# Designing an antibody against a riboflavin biosynthesis reductase

The target is a protein from Halalkalibacterium halodurans annotated as a reductase of riboflavin biosynthesis, and the sequence used may be just one domain of it.

Target sequence: MLFPYKSAQRKIAMGLISFMPKEKEIKKLQKTIDLYEKETEWELFLWKVEDDYVAVIGVCHLANGDAELHHLGVNPSFRQEGLGKRLIEEVKRRLEGRLLPTKETRAFFDVCQDD

The binder is an antibody Fv, with its heavy and light chains each numbered sequentially.

Starting design: VH: QVQLVQSGAEVKKPGSSVKVSCKASGGTLSNYYVSWVRQAPGQGLEWMGGIEVEYGETNYAQKFQGRVTITADESTSTAYMELSSLRSEDTAVYYCARANFLRFSAGMGVWGQGTTVTVSS VL: QSVLTQPPSVSEAPRQRVTISCSGSSSNMERASINWYQQLPGKAPKLLIYYNKRRASGVSDRFSGSKSGTSASLAISGLQSEDEADYYCAAADKNLGTWVFGGGTQLTVL

Structure prediction before any mutation:
């Protein structure tokens, strides 16, 4: 299930974001989570399975109604279940516009588009 | 083009309750928060609470906690607000409005027409 | 009581510019996304501005929003008689999932 990020889950969200290659350093992670907390166009969501948060997806909303996919992190123990594709599909379903990849997410996004 | 169509005006006695409906026409509520906002005669807008329709999570303004119940039926694209223990001060126009789940902070872009609730003996 | 403060009324001549202020505490404003709503007499509110400064679809570029610190502003240029309405700022708290409205400002075009 897809849950909006709340500041109570800061450490869990940072841990999930850190599965991305460019989000390994603690100062970078702090800057990234602060971005989602402070900037109104930036929205972060967590995926919960039972009592565990196992994935994170972050977007930036554009003026035209499209959104850019900036972060996608999946706990390695859950990767074989196709959660990354499922998160992208759930965000696409809920958007009025298009979901667009960024440099950091293009590889994940392109794999999901191979339907 | 989506419209939110609310139930008709109501006249109620003090101590009773009222349940106002809000139905999406030409669209869905599944991807949305539905908020309820009231406006007493000559007064400003007052947010009462809201529901995330797909998962059923609710948030209420502290002033209304314990008296307001907000529900939704995804299959009929209808949200409901029930206000109990009515008083004359609850006389107001009650609006529903929706905000996108992914864009909560982008505000309430679609509003219902309003439902007048009059509380008098 | 509103935690967002707006002037109760403002007035200005046709074709001029008016600014409506909205202020609140640091806790209500620092991380808030400010919306502006127009309410014509007898009508439901209409979203004008979201994310502090972005215009909603179909809203004239005569309307603009800004936010600095604990204060936000709606500016209306080229005033027209149809701009006579009540204007509300509203703050979203996405962490709590809540909204709060300002007290409203009645605009008169003289």
């Amino acid at each position: 299930m897809l849950f909006p990020y709340k500041s109570a889950q800061r450490k869990i969200a940072m841990g999930l974001i850190s599965f991305m290659p460019k989000e390994k350093e603690i100062k970078k992670l702090q800057k990234t989570i602060d971005l989602y907390e402070k900037e109104t166009e930036w929205e972060l969501f967590l995926w919960k399975v039972e009592d565990d948060y196992v994935a994170v997806i972050g977007v930036c909303h554009l003026a035209n109604g499209d959104a850019e996919l900036h972060h996608l992190g999946v706990n390695p123990s859950f990767r074989q279940e196709g959660l990354g594709k499922r998160l992208i599909e759930e965000v696409k379903r809920r958007l009025e516009g298009r979901l667009l990849p960024t440099k950091e997410t293009r590889a994940f996004f392109d794999v999901c588009q191979d339907d | 083009q989506v419209q939110l169509v609310q139930s008709g005006a109501e006249v109620k006695k003090p101590g009773s309750s009222v349940k106002v409906s809000c139905k999406a026409s030409g669209g869905t509520l599944s991807n949305y928060y539905v908020s309820w906002v009231r406006q007493a005669p000559g007064q400003g807008l007052e947010w009462m609470g809201g529901i995330e329709v797909e998962y059923g999570e609710t948030n209420y303004a502290q002033k209304f906690q314990g008296r307001v119940t907000i529900t939704a039926d995804e299959s009929t694209s209808t949200a409901y607000m029930e206000l109990s223990s009515l008083r004359s001060e609850d006389t107001a126009v009650y609006y529903c409005a929706r905000a996108n789940f992914l864009r909560f902070s982008a505000g309430m872009g679609v509003w219902g027409q309003g439902t007048t609730v009059t509380v008098s003996s | 009581q509103s935690v967002l403060t707006q002037p109760p009324s403002v007035s200005e001549a046709p074709r001029q510019r008016v600014t409506i202020s909205c202020s609140g505490s640091s806790s209500n404003m620092e991380r808030a996304s400010i919306n502006w709503y127009q309410q014509l007499p007898g009508k439901a509110p209409k979203l004008l501005i979201y994310y502090n400064k972005r215009r909603a679809s179909g809203v004239s570029d005569r309307f603009s929003g800004s936010k600095s610190g604990t204060s936000a502003s709606l500016a209306i240029s080229g005033l027209q008689s149809e701009d006579e309405a009540d204007y509300y700022c509203a703050a979203a708290d996405k962490n709590l999932g809540t909204w709060v409205f300002g007290g409203g400002t009645q605009l008169t075009v003289l």

The target site includes strand residues M1 to P4, W42 to F45 and H61, flanked by helices carrying E37 and K38 on one side and R93 and R94 on the other. All structures and binding outcomes here come from computer prediction, not from experiment. Each variant is made from, and compared with, the best design so far, called the working design.

## S to I at light position 33

Light S33, in CDR-L1, rests against target T40. With isoleucine here, the variant ranks far worse and is set aside. No reliable binding pose emerges, possibly because a larger, branched side chain does not fit so close to T40.

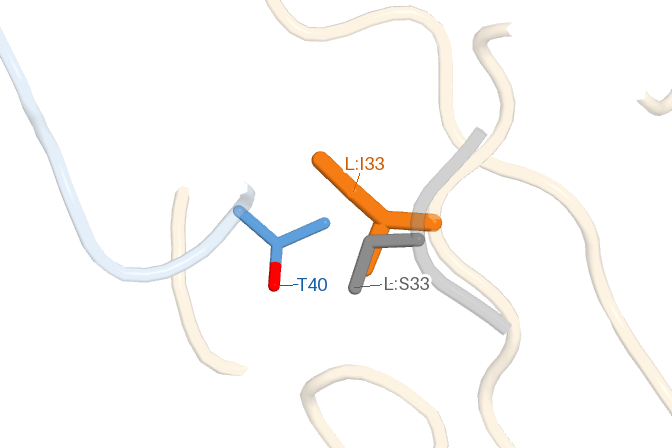
Light S33 to I, overlaid on the earlier pose near target T40, with the old side chain gray, the new one orange and target residues blue. The close-ups each come from a single predicted structure, whose polar contacts are dashed; the description keeps to bonds found in a majority of the models.

## L to V at heavy position 102

Heavy L102, in CDR-H3, packs among target F45, V91, R94 and L95, while its backbone hydrogen bonds to H61. Changing it to valine is expected to reduce affinity sharply, and leucine stays. The complex can no longer be modelled with confidence. Valine is also hydrophobic, but it is shorter and branches nearer the backbone, so it probably cannot fill the same space.

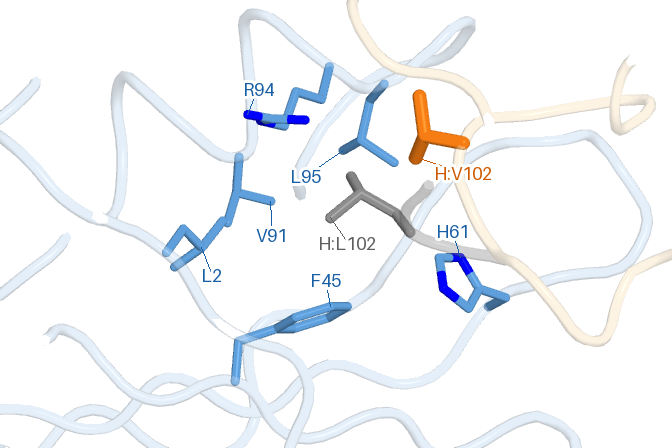
Heavy L102 to V, overlaid on the earlier pose among target F45, V91, R94 and L95.

## R to S at heavy position 103

The next residue, heavy R103, lies against target H61. The serine variant ranks better and becomes the working design. Serine still touches H61, so the contacts do not explain the gain, although they suggest that a long, charged side chain is unnecessary here.

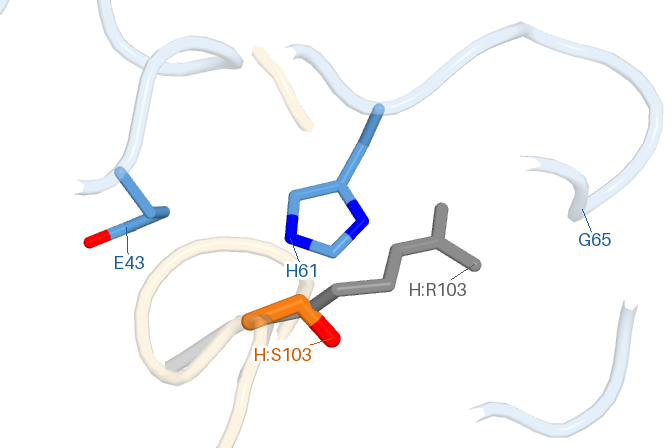
Heavy R103 to S near target E43, H61 and G65.

## Y to H at heavy 33, Y to L at heavy 55 and F to E at heavy 101

Heavy Y33 only grazes target P4. Heavy Y55 covers M1 and L2 and hydrogen bonds to R94 and the L2 backbone, while heavy F101 packs against L2, P4, F45 and R94. Together the mutations rank far lower and are discarded. The pose becomes uncertain. Putting a charge on a largely nonpolar patch is a plausible cause, but this variant cannot separate the three changes.

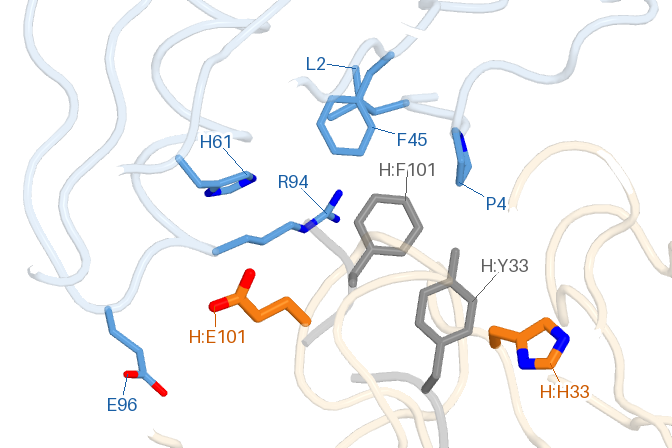
Heavy F101 to E and Y33 to H near target L2, P4, F45 and R94.

## N to S at heavy 31, Y to K at heavy 55 and R to Y at light 31

Heavy N31 hydrogen bonds to target R93 and touches R94, and heavy Y55 bridges the target's first strand and R94. Light R31 forms a salt bridge with E37 but also lies against the like-charged K38. This combination ranks higher, and all three mutations join the working design.

Heavy S31 retains the contact with R94. Heavy K55 packs against M1 and F3, keeping the bond to the L2 backbone but not the one to R94. Light Y31 rests on K38 without the salt bridge or the charge repulsion. Relief of that repulsion may help, although no single mutation can take the credit.

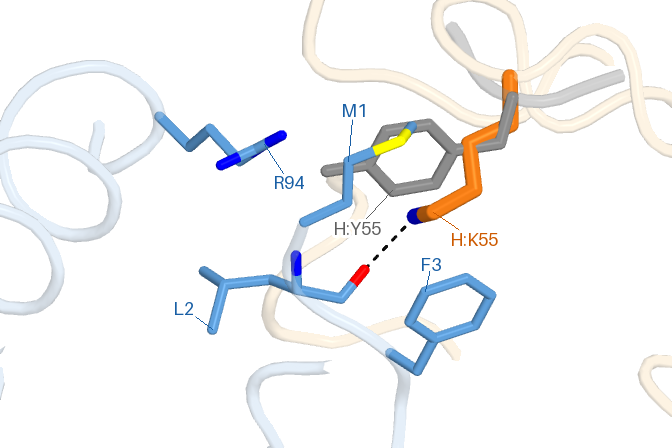
Heavy Y55 to K beside target M1, L2, F3 and R94.

## Y to N at heavy position 32

Heavy Y32, in CDR-H1, hydrogen bonds to target E96. Asparagine ranks much worse and is not kept. The prediction finds no dependable pose. Asparagine can form hydrogen bonds too, but it lacks both the reach and the ring of tyrosine, and either loss could matter.

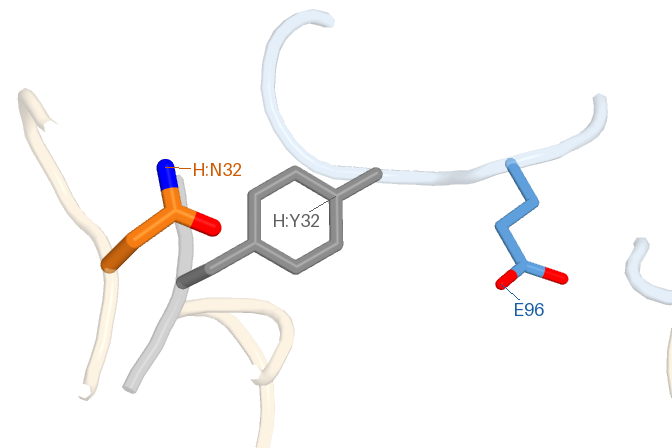
Heavy Y32 to N near target E96.

## G to Q at heavy position 109

Heavy G109, in CDR-H3, has no consistent contact with the target. Glutamine is expected to enhance affinity and is carried forward. It just brushes target E96, while light K94 loses a hydrogen bond to the backbone of target Y36. These changes hardly account for the gain, though replacing a flexible glycine might steady the loop.

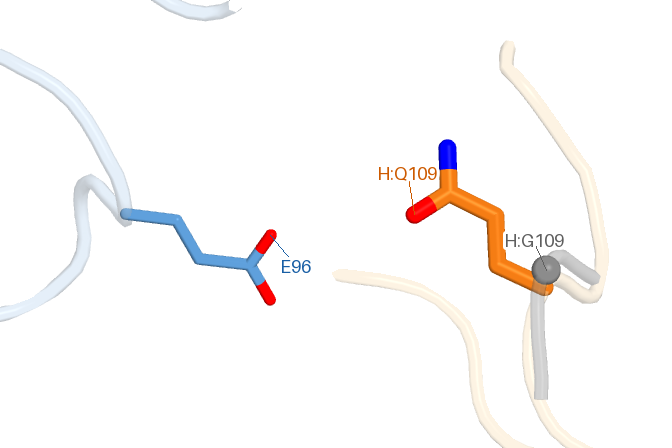
Heavy G109 to Q near target E96.

## F to A at heavy 101, L to W at heavy 102 and Y to E at light 51

Heavy F101 and L102 cover the nonpolar surface around target F45, and light Y51 lies against T40 and E41. The variant ranks far lower, leaving the working design unchanged. It has no convincing pose, and each mutation offers a possible reason: alanine removes packing, tryptophan may crowd the leucine's space, and glutamate brings a like charge toward E41.

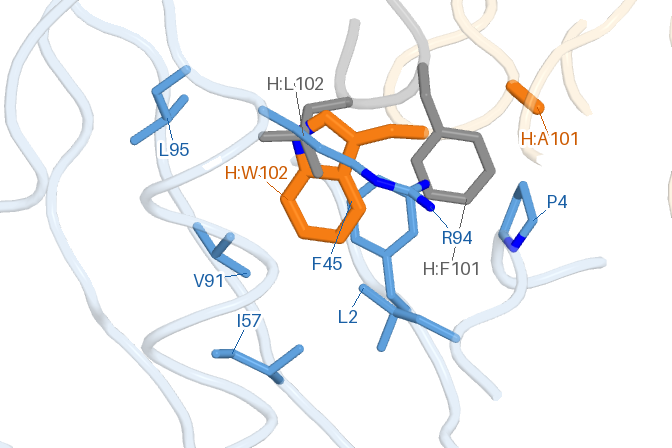
Heavy L102 to W and F101 to A near target L2, F45, V91 and L95.

## Y to W at light 31, S to Y at light 33 and Y to S at light 51

Light Y31 touches target K38, light S33 touches T40, and light Y51 spans T40 and E41. Redistributing bulk this way is expected to reduce affinity greatly, so none of the mutations is retained. The binder's placement is uncertain. Crowding at position 33 would agree with the isoleucine result, but the other changes may also contribute.

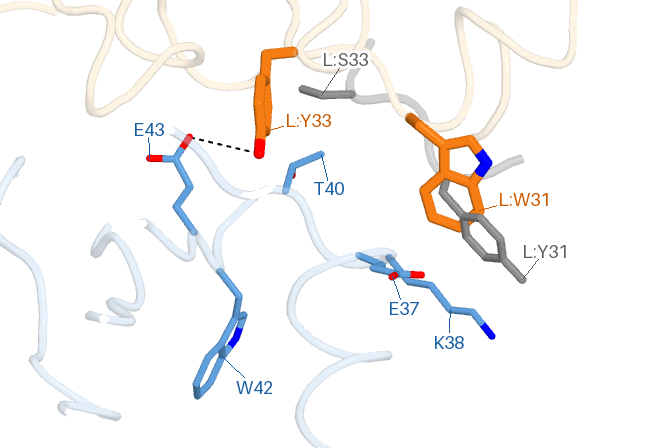
Light Y31 to W and S33 to Y near target E37, K38 and T40.

## F to E at heavy position 101

Here heavy F101, which packs against target L2, P4, F45 and R94, changes alone. Glutamate ranks far worse and is rejected. No trustworthy pose remains. Although R94 offers an opposite charge, the other neighbors are nonpolar and probably need the ring. This mutation could by itself account for the earlier triple variant that contained it.

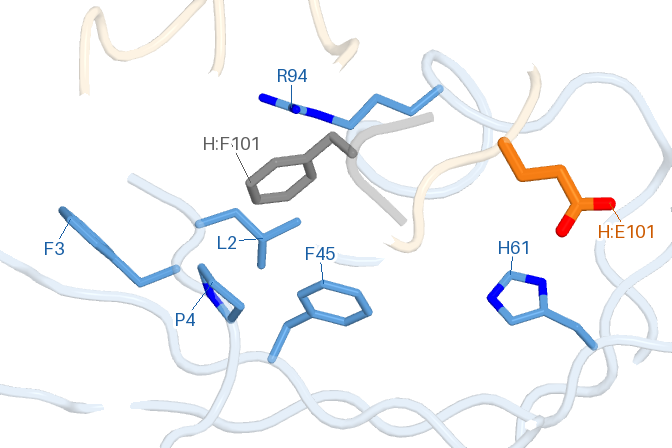
Heavy F101 to E, overlaid on the earlier pose near target L2, P4, F45 and R94.

## S to N at heavy 31, S to Y at light 33 and R to W at light 54

Heavy S31 touches target R94 and light S33 touches T40. Light R54, which initially paired with E41, now hydrogen bonds to the H61 backbone and packs against L62 and A63. The three mutations rank much lower and are dropped. Without a reliable pose the cause is unresolved, though this variant again enlarges light position 33.

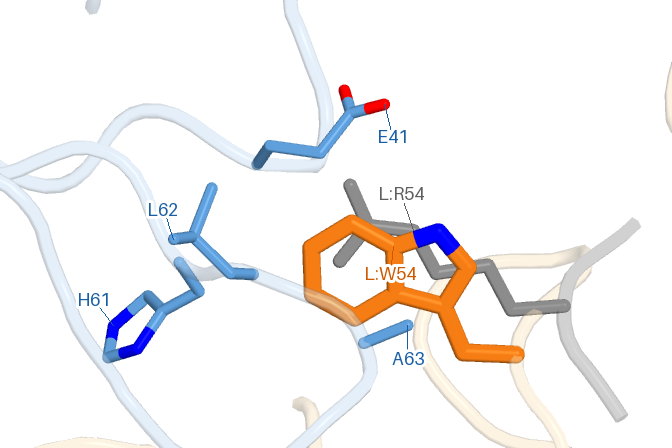
Light R54 to W near target E41, H61, L62 and A63.

## K to Y at heavy position 55

Heavy K55 lies along target M1 and F3 and bonds to the L2 backbone. Restoring the original tyrosine ranks worse, so lysine stays. Tyrosine keeps the M1 and L2 contacts and regains its bond to R94, but does not pack against F3. Elsewhere, light R54 pairs with E41 and light K94 bonds to the backbones of Y36 and W42.

Extra polar contacts therefore need not improve a design. Lysine may fit the first strand better, and it probably contributed to the earlier gain in which it appeared.

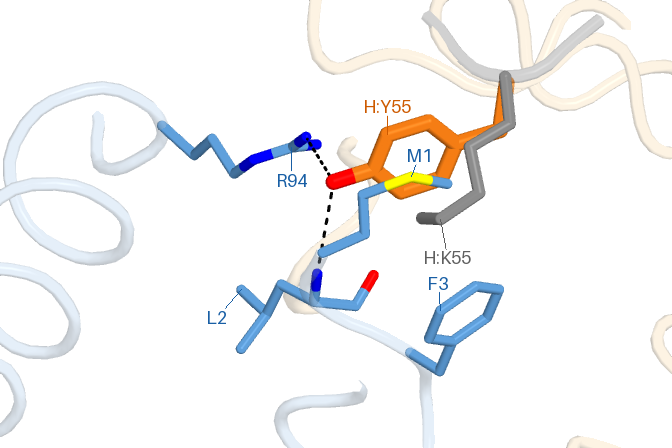
Heavy K55 to Y beside target M1, L2, F3 and R94.

## Y to F at heavy position 32

This mutation removes the hydroxyl from heavy Y32, the residue that hydrogen bonds to target E96. The variant ranks about the same, and tyrosine is retained. Phenylalanine makes no lasting target contact, so the bond appears dispensable. Read alongside the asparagine result, this suggests that the ring matters, perhaps by supporting the binder's own loops.

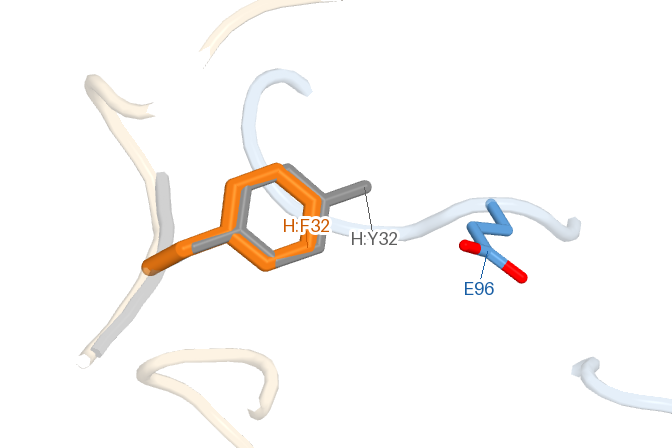
Heavy Y32 to F near target E96.

## S to R at heavy 31, Y to V at heavy 33 and Y to W at light 51

Heavy S31 rests on target R94, heavy Y33 skims P4, and light Y51 covers T40 and E41. The variant ranks far worse and is not adopted.

Heavy R31 keeps the R94 contact and bonds to the R93 backbone, heavy V33 loses touch with the target, and light W51 extends its packing to H61. Heavy E52 and light R54 gain salt bridges to R94 and E41, respectively, while light R54 leaves L62. These contacts do not explain so large a fall.

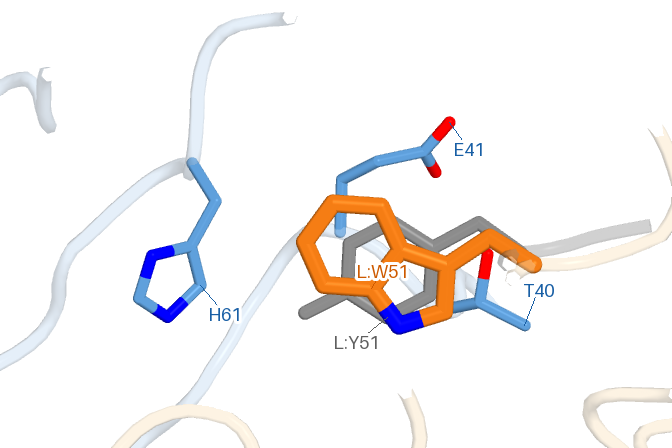
Light Y51 to W beside target T40, E41 and H61.

## R to I at light position 54

Light R54, in CDR-L2, reaches the backbone of target H61 and lies against L62 and A63. Isoleucine is expected to reduce affinity substantially, so arginine remains. The pose is no longer well defined. A short, nonpolar side chain presumably cannot replace arginine's reach, hydrogen bonding or positive charge near E41.

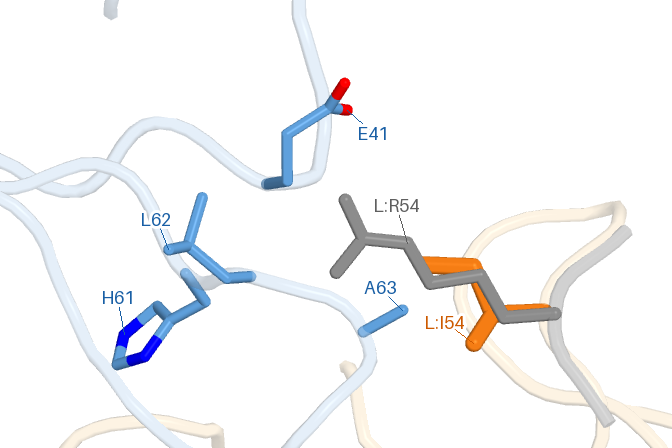
Light R54 to I, overlaid on the earlier pose near target E41, H61, L62 and A63.

## S to R at heavy position 31

Heavy S31, which touches target R94, now changes alone. Arginine ranks lower, and serine stays. The new side chain packs against R93 and R94 and bonds to the R93 backbone, and heavy E52 gains a salt bridge to R94. Placing a positive charge beside two arginines may outweigh these additions. The fall is smaller than in the triple variant containing this mutation, suggesting that heavy V33, light W51 or both added to that loss.

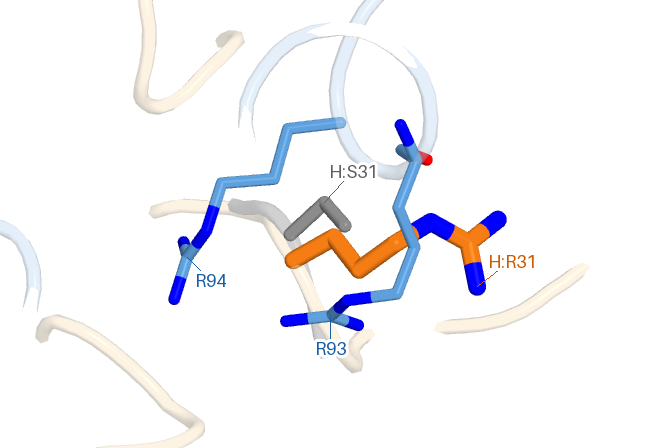
Heavy S31 to R beside target R93 and R94.

## E to I at heavy 54, Y to N at light 31 and R to K at light 54

Heavy E54 forms salt bridges with target R93 and R94, although it also lies near the like-charged E90. Light Y31 packs against K38, and light R54 contacts H61 through A63. This variant ranks far lower and is discarded. No credible pose is found. Losing the salt bridges is a reasonable suspect, but the effects of the three mutations cannot be separated.

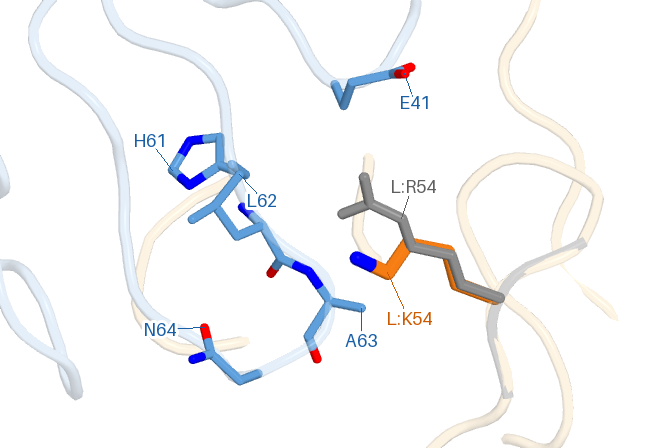
Light R54 to K, overlaid on the earlier pose near target E41, H61, L62 and A63.

## What the predictions favor at this site

The best design carries heavy S31, K55, S103 and Q109 and light Y31. It ranks far better than the starting design, and its interface is predicted with confidence.

Final design: VH: QVQLVQSGAEVKKPGSSVKVSCKASGGTLSSYYVSWVRQAPGQGLEWMGGIEVEKGETNYAQKFQGRVTITADESTSTAYMELSSLRSEDTAVYYCARANFLSFSAGMQVWGQGTTVTVSS VL: QSVLTQPPSVSEAPRQRVTISCSGSSSNMEYASINWYQQLPGKAPKLLIYYNKRRASGVSDRFSGSKSGTSASLAISGLQSEDEADYYCAAADKNLGTWVFGGGTQLTVL

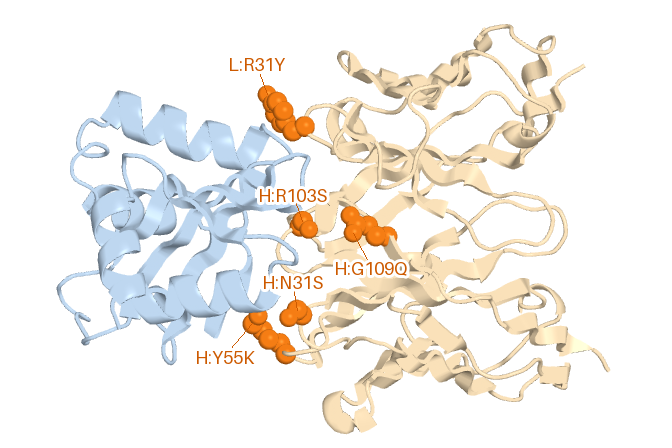
The final complex, with the target pale blue, the binder pale orange and side chains that differ from the start shown as orange spheres.

The predictions favor well-fitted hydrophobic side chains around target F45: phenylalanine at heavy 101 against L2 and P4, and leucine at heavy 102 against V91 and L95. Around these, they prefer serine to arginine at heavy 31 and 103, lysine to tyrosine at heavy 55, and glutamine to glycine at heavy 109. Heavy 32 appears to need an aromatic ring more than a hydrogen bond. On the light chain, they favor a small residue at 33 beside T40 and arginine at 54 beside H61.

Other contacts persist in the best model but are never tested alone. Heavy E54 pairs with R93 and R94, heavy N100 bonds to the R94 backbone, light Y31 and Y51 pack along K38, T40 and E41, light K94 pairs with E43, and light N95 bonds to S7.

The predictions argue against a negative charge at heavy 101, shortening heavy 102, added bulk at light 33, a short nonpolar residue at light 54, and arginine facing R93 and R94. They favor side chains whose shape and charge suit their neighbors over those that merely add contacts.